Researcher: How does a nanobody grip a site made of loops and helices, where nonpolar side chains are mixed with acidic groups and backbone that needs hydrogen-bond partners? The target is an NAD(P)H-binding protein from an Actinomycetes bacterium.

Target sequence: MSDSFNEGVRMSRIVVFGGSGYAGQHIVAEAVKRGHEVTSVTRSEPATPVVGAQHVTGSIYDAELLAQLSLDADVFLSSVPSHSGGQQLPSALPHLVEICIKHGIRFGVIGGAGSLLVEEGGLELRVAFADVLPAESMPEINTHAELLQDLRDTPSEFDWFFLSPALAFGAHVPGEHLHVYRIGGDVMLKDAEGNSAISGTDFADAVLDELEHHTHRRARFSVAY

Starting nanobody: QLQLVESGGGLVQAGGSLRLSCTASGSTFVMGWFRQGPGKEREFVASINSVGGITYYADSVKGRFTISRDNAKNTLYLQMNSLKSEDTAVYYCAAIRYMGGFGEFKHWGKGTRVTVSS

Predicted structure:
């Protein structure tokens, strides 16, 4: 049998909440490139929409919008900050659980790195580095960590994943698309020099690989070089 | 709103050195330097994370420039050695304020001019 799995990539209907953010824009672009049907949901019109994606102005907190999107979606992917407009992402979770189970929708979260363990049996990154992390980031970091525990407590029928990026993740990481990354669990991945990094484009590659291959169910995983 | 103030620019002869500083009005996750030479687009120079001291450098400056930061003072430094005429530019301090998957350089200083004479 030839290894031609990639020519048979099945089209999925993917809704990306926060599709104009750093991670979201790379994810939307990669999903379109792979031939998926992509809807990018943002709170305001993007200055530079991704060609080939449908854009919807709205919020993950809007129950009527979620009901409409759920009629034609295979995946809901959250790439939004955990705090927005006085609302916190965990408050949306009970409704997301209900609607995703009802319609057979898989829920993915682009989570933070803060709940990764610095080493096996050790402290979470957000605790170990509390003294050097910006104080203004701590609500976002802590709420994503709480969301991970909330996800673990959902009914077994709820098909979720939580993907943590590397410690160095953002516009400051060189934007190479290498198609090479490692997959880890709860312990932060480090290279031979002790660095933890991944580019936005390779991170998006990891997200789409997961959506296509379904290797994690009801689990947090992490990716880095 | 986060404020970034650069200092340390000036005129220097080729082969010389300068040290740039940038003071931020609050804590940041990543700080970095960009530059814009005459008639060129703004380009990345170097960055440093608050956690772990992870650094990145443009190929054109590796081995000559060293980025560092003092988190207690919210201050970023760029030590520029072995300066070349092509290093002539306005140097901008920039920051990514938040850790996580949403980080873009959204905070910028007004820049400090570096001129390298031959």
């Amino acid at each position: 049998m030839s290894d031609s799995f990639n020519e048979g990539v099945r089209m999925s209907r993917i809704v990306v909440f926060g599709g104009s953010g750093y991670a979201g824009q790379h994810i939307v672009a990669e999903a379109v490139k792979r031939g998926h049907e992509v809807t990018s949901v943002t709170r305001s019109e993007p200055a530079t929409p991704v060609v080939g994606a449908q854009h919807v102005t709205g919020s993950i907190y809007d129950a009527e919008l979620l009901a409409q999107l759920s009629l034609d979606a295979d995946v809901f992917l959250s790439s939004v900050p955990s705090h927005s407009g006085g609302q916190q992402l965990p408050s949306a979770l009970p409704h997301l659980v209900e609607i995703c189970i009802k319609h057979g929708i898989r829920f993915g979260v682009i989570g933070g790195a803060g709940s990764l363990l610095v080493e096996e049996g050790g402290l979470e990154l957000r605790v170990a580095f509390a003294d050097v992390l910006p104080a203004e980031s701590m609500p976002e970091i802590n709420t994503h960590a709480e969301l991970l525990q909330d996800l673990r407590d959902t009914p077994s029928e709820f098909d979720w994943f939580f993907l943590s990026p590397a410690l160095a993740f953002g516009a400051h990481v060189p934007g190479e698309h290498l198609h090479v990354y490692r997959i880890g669990g709860d312990v932060m991945l480090k290279d031979a020099e002790g660095n933890s990094a991944i580019s936005g484009t390779d991170f998006a590659d990891a997200v789409l690989d997961e959506l296509e291959h379904h290797t994690h169910r009801r689990a947090r995983f992490s990716v880095a070089y | 709103q986060l404020q970034l103030v650069e200092s340390g620019g000036g005129l220097v002869q080729a082969g010389g050195s300068l040290r740039l500083s940038c003071t931020a009005s609050g804590s940041t996750f990543v700080m970095g330097w960009f530059r814009q030479g005459p008639g060129k687009e703004r380009e990345f120079v170097a960055s440093i994370n608050s956690v772990g001291g992870i650094t990145y450098y443009a190929d054109s400056v590796k081995g000559r420039f060293t980025i560092s930061r003092d988190n207690a003072k919210n201050t970023l430094y760029l030590q520029m050695n072995s300066l070349k005429s092509e290093d002539t530019a306005v140097y901008y301090c920039a920051a990514i304020r938040y850790m996580g998957g949403f980080g873009e350089f959204k905070h910028w200083g007004k820049g400090t001019r570096v001129t390298v004479s031959s």

Modeller: It has to cover nonpolar surface without stranding polar groups away from water. Every structure and outcome here is a model's prediction, not an experimental measurement. Each mutant is made from, and compared with, the best so far, which we call the working design.

Researcher: The binder's Tyr56 rests against target His172, Val173 and Pro174, and its Tyr98 against target Glu136 and Ser137. Could Y56I with Y98N weaken the interaction?

Modeller: Yes, the pair is predicted to weaken it, and no reliable bound arrangement emerges. Losing broad aromatic surfaces may be the cause, but neither mutation can be blamed alone.

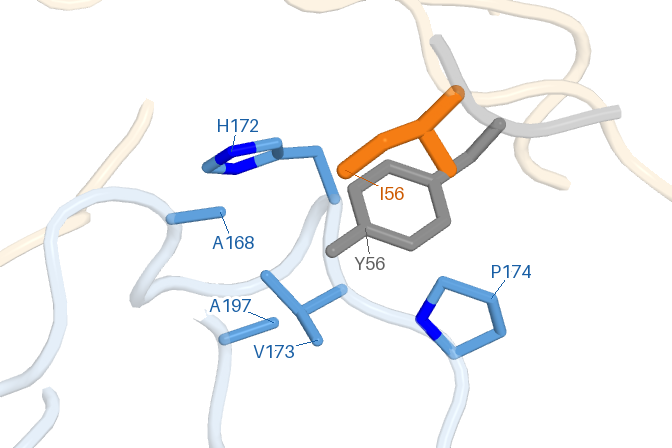
Y56I beside target His172, Val173 and Pro174, with the old side chain gray, the new one orange and target residues blue. These views use one predicted model apiece and draw its polar contacts as dashes; only those that persist from model to model count as bonds in the text.

Researcher: The binder's Val51 sits against target Phe129, Leu133 and Leu167. If we swap in V51M, does the binder hold on any differently?

Modeller: Yes, its predicted hold is weaker, and its placement becomes uncertain. Methionine is also nonpolar, so its longer, flexible shape may be the problem.

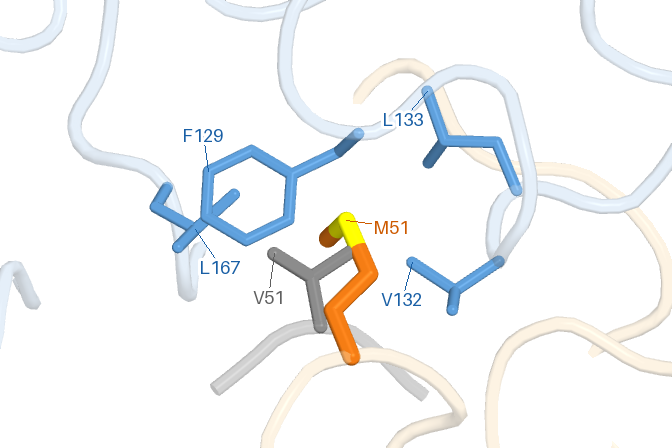
V51M beside target Phe129, Leu133 and Leu167.

Researcher: The binder's Ser50 hydrogen-bonds to the backbone of target Val132. Does S50I reduce affinity?

Modeller: Yes, predicted affinity decreases, with no dependable complex to inspect. Isoleucine's side chain cannot form that bond, and its bulk may fit poorly so near the target's backbone.

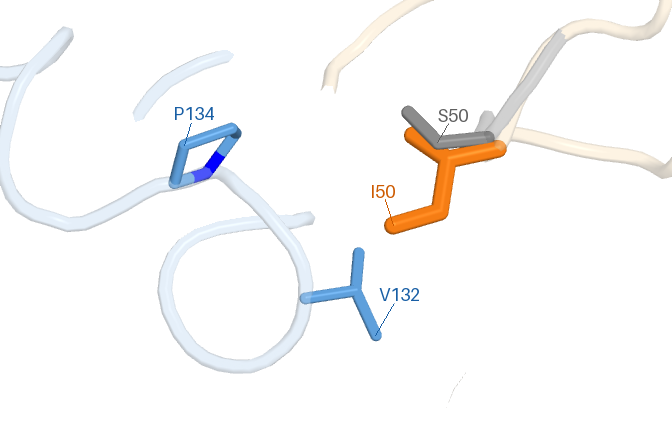
S50I beside target Val132 and Pro134.

Researcher: The binder's Ile96 leans on target His172. Could I96L weaken the interaction?

Modeller: Yes, it is expected to, and the model cannot place the binder with confidence. The two residues are the same size, which suggests that the position of the branch matters here.

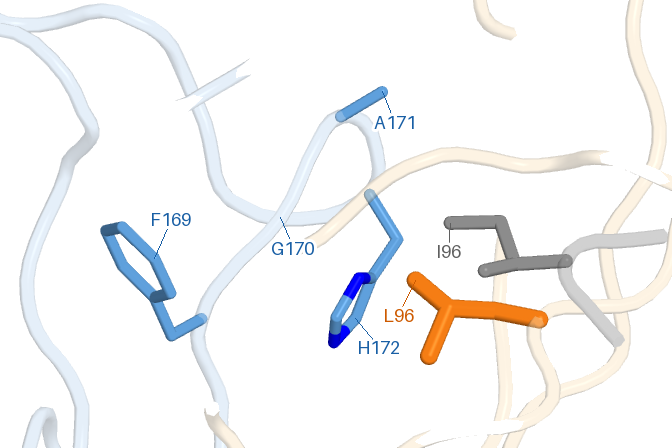
I96L beside target Ala171 and His172.

Researcher: Back at the binder's Val51, against target Phe129, Leu133 and Leu167, does swapping in V51F change the hold?

Modeller: Yes, the computed hold is far weaker, and no clear binding geometry remains. Together with methionine, this suggests that the patch has room for only a compact side chain.

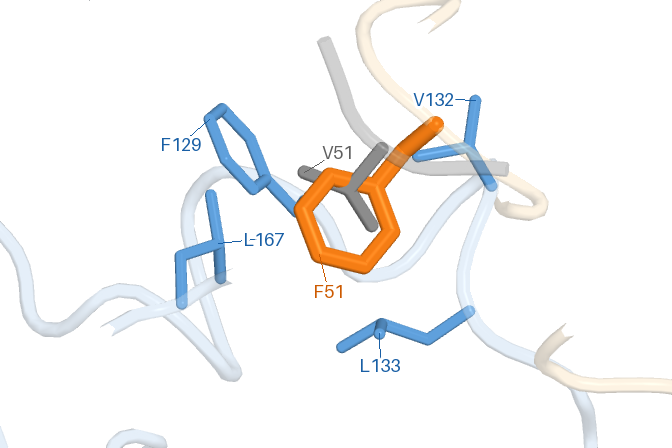
V51F beside target Phe129, Leu133 and Leu167.

Researcher: The binder's Gly103 makes a backbone-to-backbone hydrogen bond with target Ala171. Does G103N reduce affinity?

Modeller: No, predicted affinity seems steady. Asn103 keeps that bond, adds one to the backbone of target Phe169 and touches target Gly170, while binder Gly101 loses its backbone bond to target Ala23. The gains and loss may cancel. The starting sequence remains the working design.

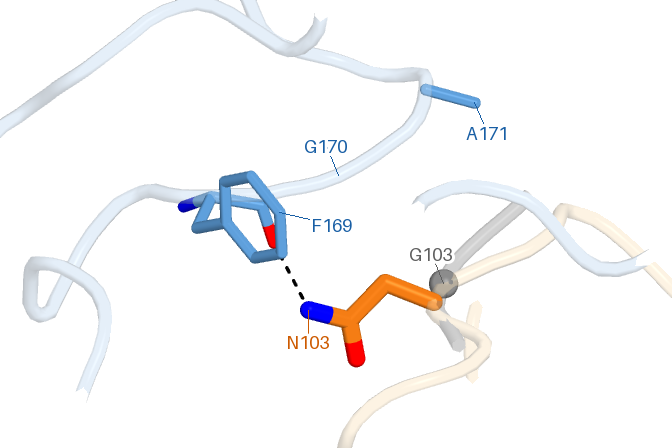
G103N beside target Phe169, Gly170 and Ala171.

Researcher: The binder's Arg97 forms a salt bridge with target Glu136, and its backbone hydrogen-bonds to target Ser137. Could R97L weaken the interaction?

Modeller: Unlikely; it is predicted to strengthen it greatly, and this becomes the working design. Leu97 trades those links for contact with target Pro134. Elsewhere, binder Phe29 leaves that proline, and binder Ser50 and Gly101 lose their bonds to target Val132 and Ala23. An exposed salt bridge often barely repays the cost of shedding water, so covering the proline ring may be worth more.

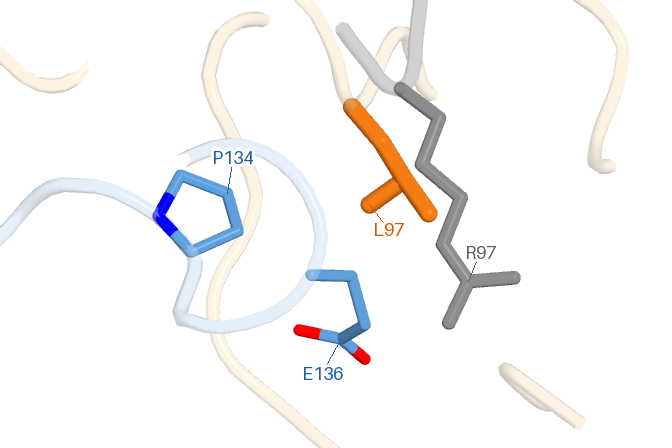
R97L beside target Pro134 and Glu136.

Researcher: The binder's Val30 touches target His172. If we swap in V30I, does the binder hold on any differently?

Modeller: Yes, it loses much of its predicted hold and has no trustworthy position on the target. Space beside the histidine may be too tight for even one more carbon.

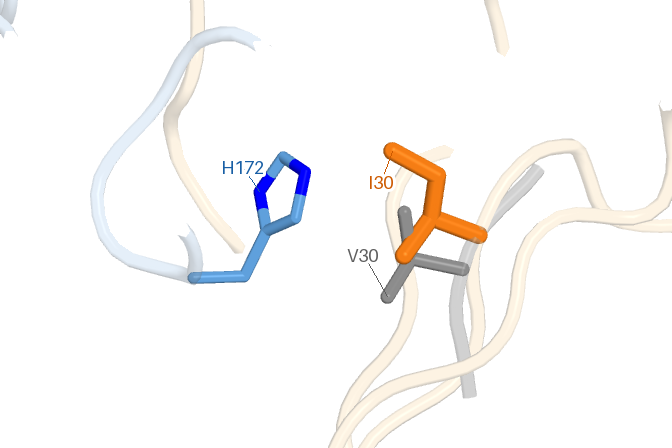
V30I beside target His172.

Researcher: In the working design, the binder's Ile54 lies against target Ala168 and Asn195. Does I54V reduce affinity?

Modeller: Yes, modelled affinity decreases. Valine reaches the same residues, so the contacts do not explain the drop.

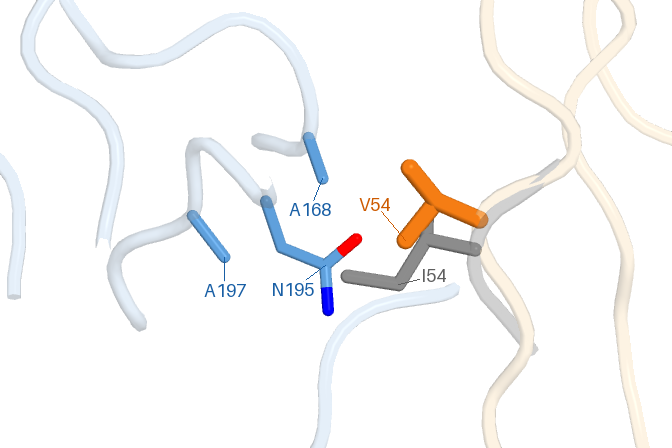
I54V beside target Ala168, Asn195 and Ala197.

Researcher: The binder's Phe105 rests on target His172. Could F105Y weaken the interaction?

Modeller: Unlikely; the prediction is a stronger interaction, and the working design takes on F105Y. Tyr105 still meets His172, while binder Phe29 loses contact with target Leu167. The hydroxyl may suit a partly exposed ring, but no new contact accounts for the gain.

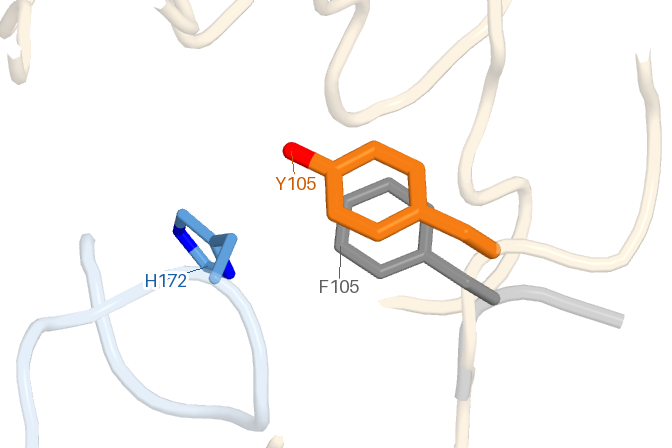
F105Y beside target His172.

Researcher: The binder's Thr28 only grazes target Val132 and Pro134. With T28I swapped in, is the hold any different?

Modeller: Yes, it is predicted to be far weaker, and the binding mode is unresolved. Such light contacts do not explain this; perhaps threonine helps shape the binder's own loop.

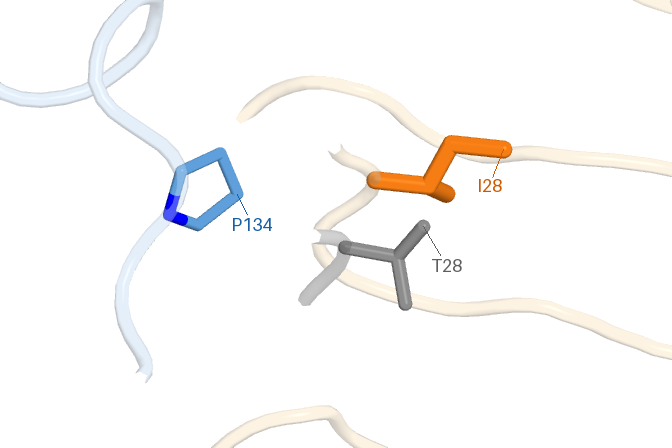
T28I beside target Pro134.

Researcher: T28M changes that same lightly touching threonine, and N49G removes a binder side chain that hydrogen-bonds to target His172. Do they together reduce affinity?

Modeller: Yes, computed affinity decreases. Met28 just brushes target Pro134, and Gly49 has no lasting contact. Binder Tyr105 gains target Ala171, while binder Phe102 loses target Glu140. The missing histidine bond is a plausible cause, though the mutations' effects cannot be separated.

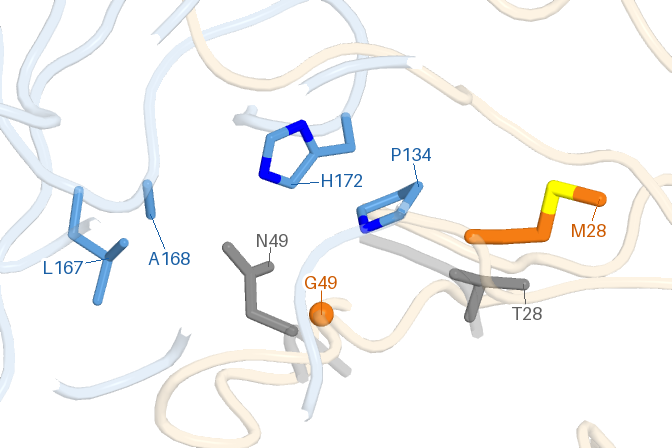
N49G and T28M with target Pro134, Leu167, Ala168 and His172.

Researcher: With binder Thr28 skimming target Val132 and Pro134, and binder Ile54 against target Ala168 and Asn195, could T28L plus I54Y weaken the interaction?

Modeller: Yes, it is expected to weaken sharply, and no convincing complex forms in the model. Tyrosine may crowd its neighbours, leucine may disturb the binder's loop, or both.

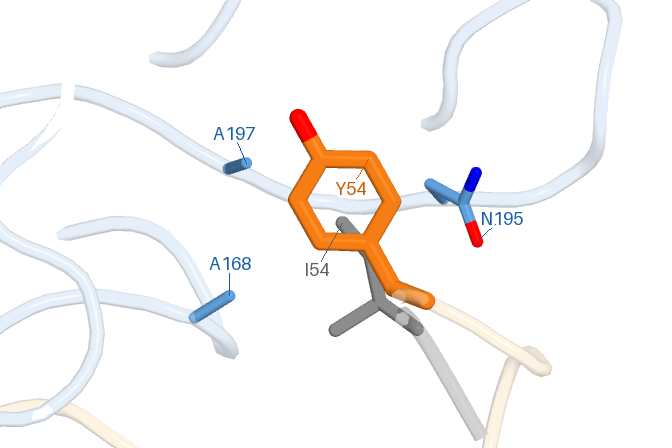
I54Y beside target Ala168, Asn195 and Ala197.

Researcher: The binder's Val51 meets target Phe129, Leu133 and Leu167, and its Tyr56 covers target Val173 and Pro174. If we swap in V51T and Y56P, does the hold change?

Modeller: Yes, the predicted hold falls steeply, leaving the binder's position in doubt. Threonine brings a hydroxyl to a nonpolar patch, while proline removes an aromatic ring and constrains the backbone. Either could be responsible.

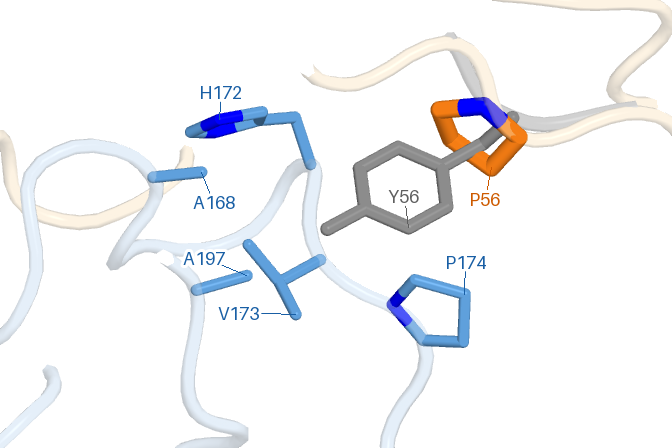
Y56P, laid onto the earlier design's pose, beside target His172, Val173 and Pro174.

Researcher: The binder's Ser27 touches target Pro134, and its Tyr98 lies along target Glu136 and Ser137. Does S27E with Y98N reduce affinity?

Modeller: Yes, predicted affinity decreases greatly. Glu27 keeps the proline contact and hydrogen-bonds to the backbone of target Ala135. Asn98 and the binder's Leu97 backbone both bond to target Ser137, and binder Phe29 regains target Leu167. However, binder Ile54 and Phe102 lose target Asn195 and Glu140, and binder Gly101 loses a backbone bond to target Phe169. The new bonds may not repay those losses and the missing ring. Both mutants containing Y98N fare worse, but neither isolates it.

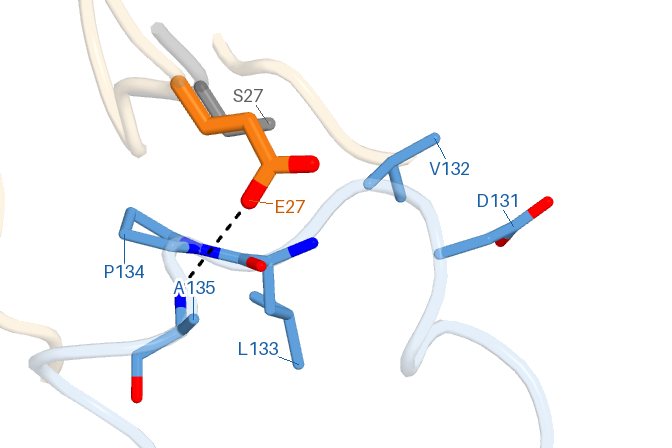
S27E beside target Leu133, Pro134 and Ala135.

Researcher: The binder's Val30 contacts target His172, and its Ile54 contacts target Ala168 and Asn195. Could V30A with I54L weaken the interaction?

Modeller: Unlikely; the pair is predicted to strengthen it, and both enter the working design. Ala30 still touches His172, and Leu54 keeps only Asn195. Binder Phe29 and Ser47 now reach His172, with Ser47 also bonding to its backbone, while binder Gly101 loses its bond to target Phe169. A smaller residue at 30 may let the histidine settle closer, which fits V30I, but the credit belongs to the pair.

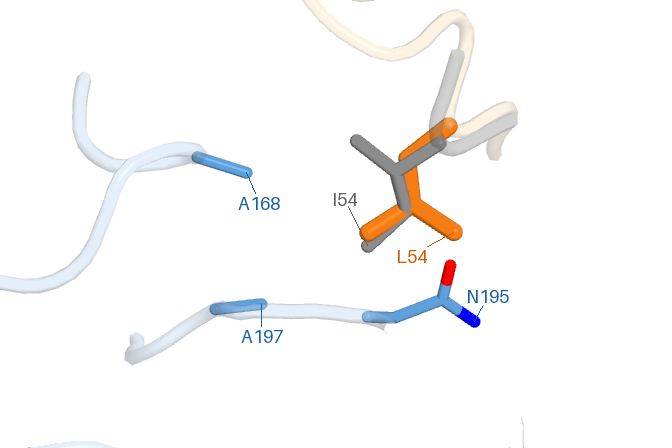
I54L beside target Ala168, Asn195 and Ala197.

Researcher: Which design ranks best overall?

Modeller: The one carrying V30A, I54L, R97L and F105Y. It is predicted to bind far better than the start, with a confidently modelled interface.

Final sequence: QLQLVESGGGLVQAGGSLRLSCTASGSTFAMGWFRQGPGKEREFVASINSVGGLTYYADSVKGRFTISRDNAKNTLYLQMNSLKSEDTAVYYCAAILYMGGFGEYKHWGKGTRVTVSS

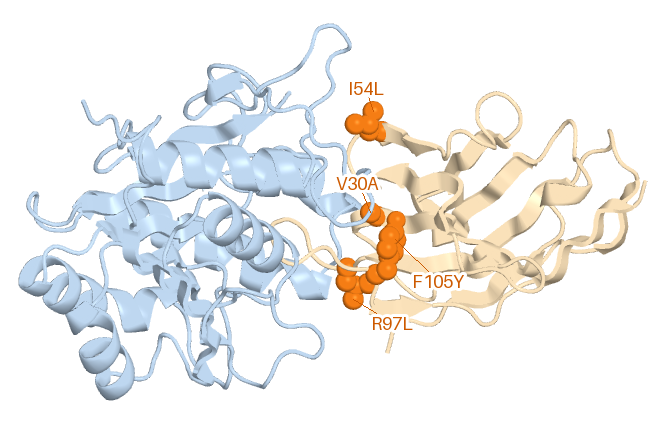
The whole final complex, with the target pale blue, the binder pale orange and the side chains changed by V30A, I54L, R97L and F105Y as orange spheres.

Researcher: What does this target want from a binder?

Modeller: The predictions favor a close fit around target His172. The binder supplies hydrogen bonds from Ser47 and Asn49, aromatic rings at Phe29 and Tyr105, a branched Ile96 and a small Ala30.

They also favor compact, nonpolar Val51 against target Phe129, Leu133 and Leu167, and keeping the binder's rings: Tyr56 on target Val173 and Pro174, and Tyr98 on target Ser137. Leucine suits binder position 54, at least alongside Ala30, and is preferred to arginine at 97, although Leu97 is not among the final design's main contacts.

In the binder's long loop, Met99 meets target Ile141, and Phe102 nestles against target Ser79, Val80, Pro81, Glu140 and His144. Binder Gly101 and Glu104 bond to target backbone around Tyr22, and binder Gly103 to target Ala171. Of these, only 103 is varied, so the preferences of the others remain open.

The predictions argue against extra bulk at binder positions 30, 50 and 51, shortening 54 to valine, moving the branch at 96, and replacing Thr28 with a larger nonpolar residue. Added hydrogen bonds alone do not ensure better predicted binding; side-chain size and shape appear to matter more.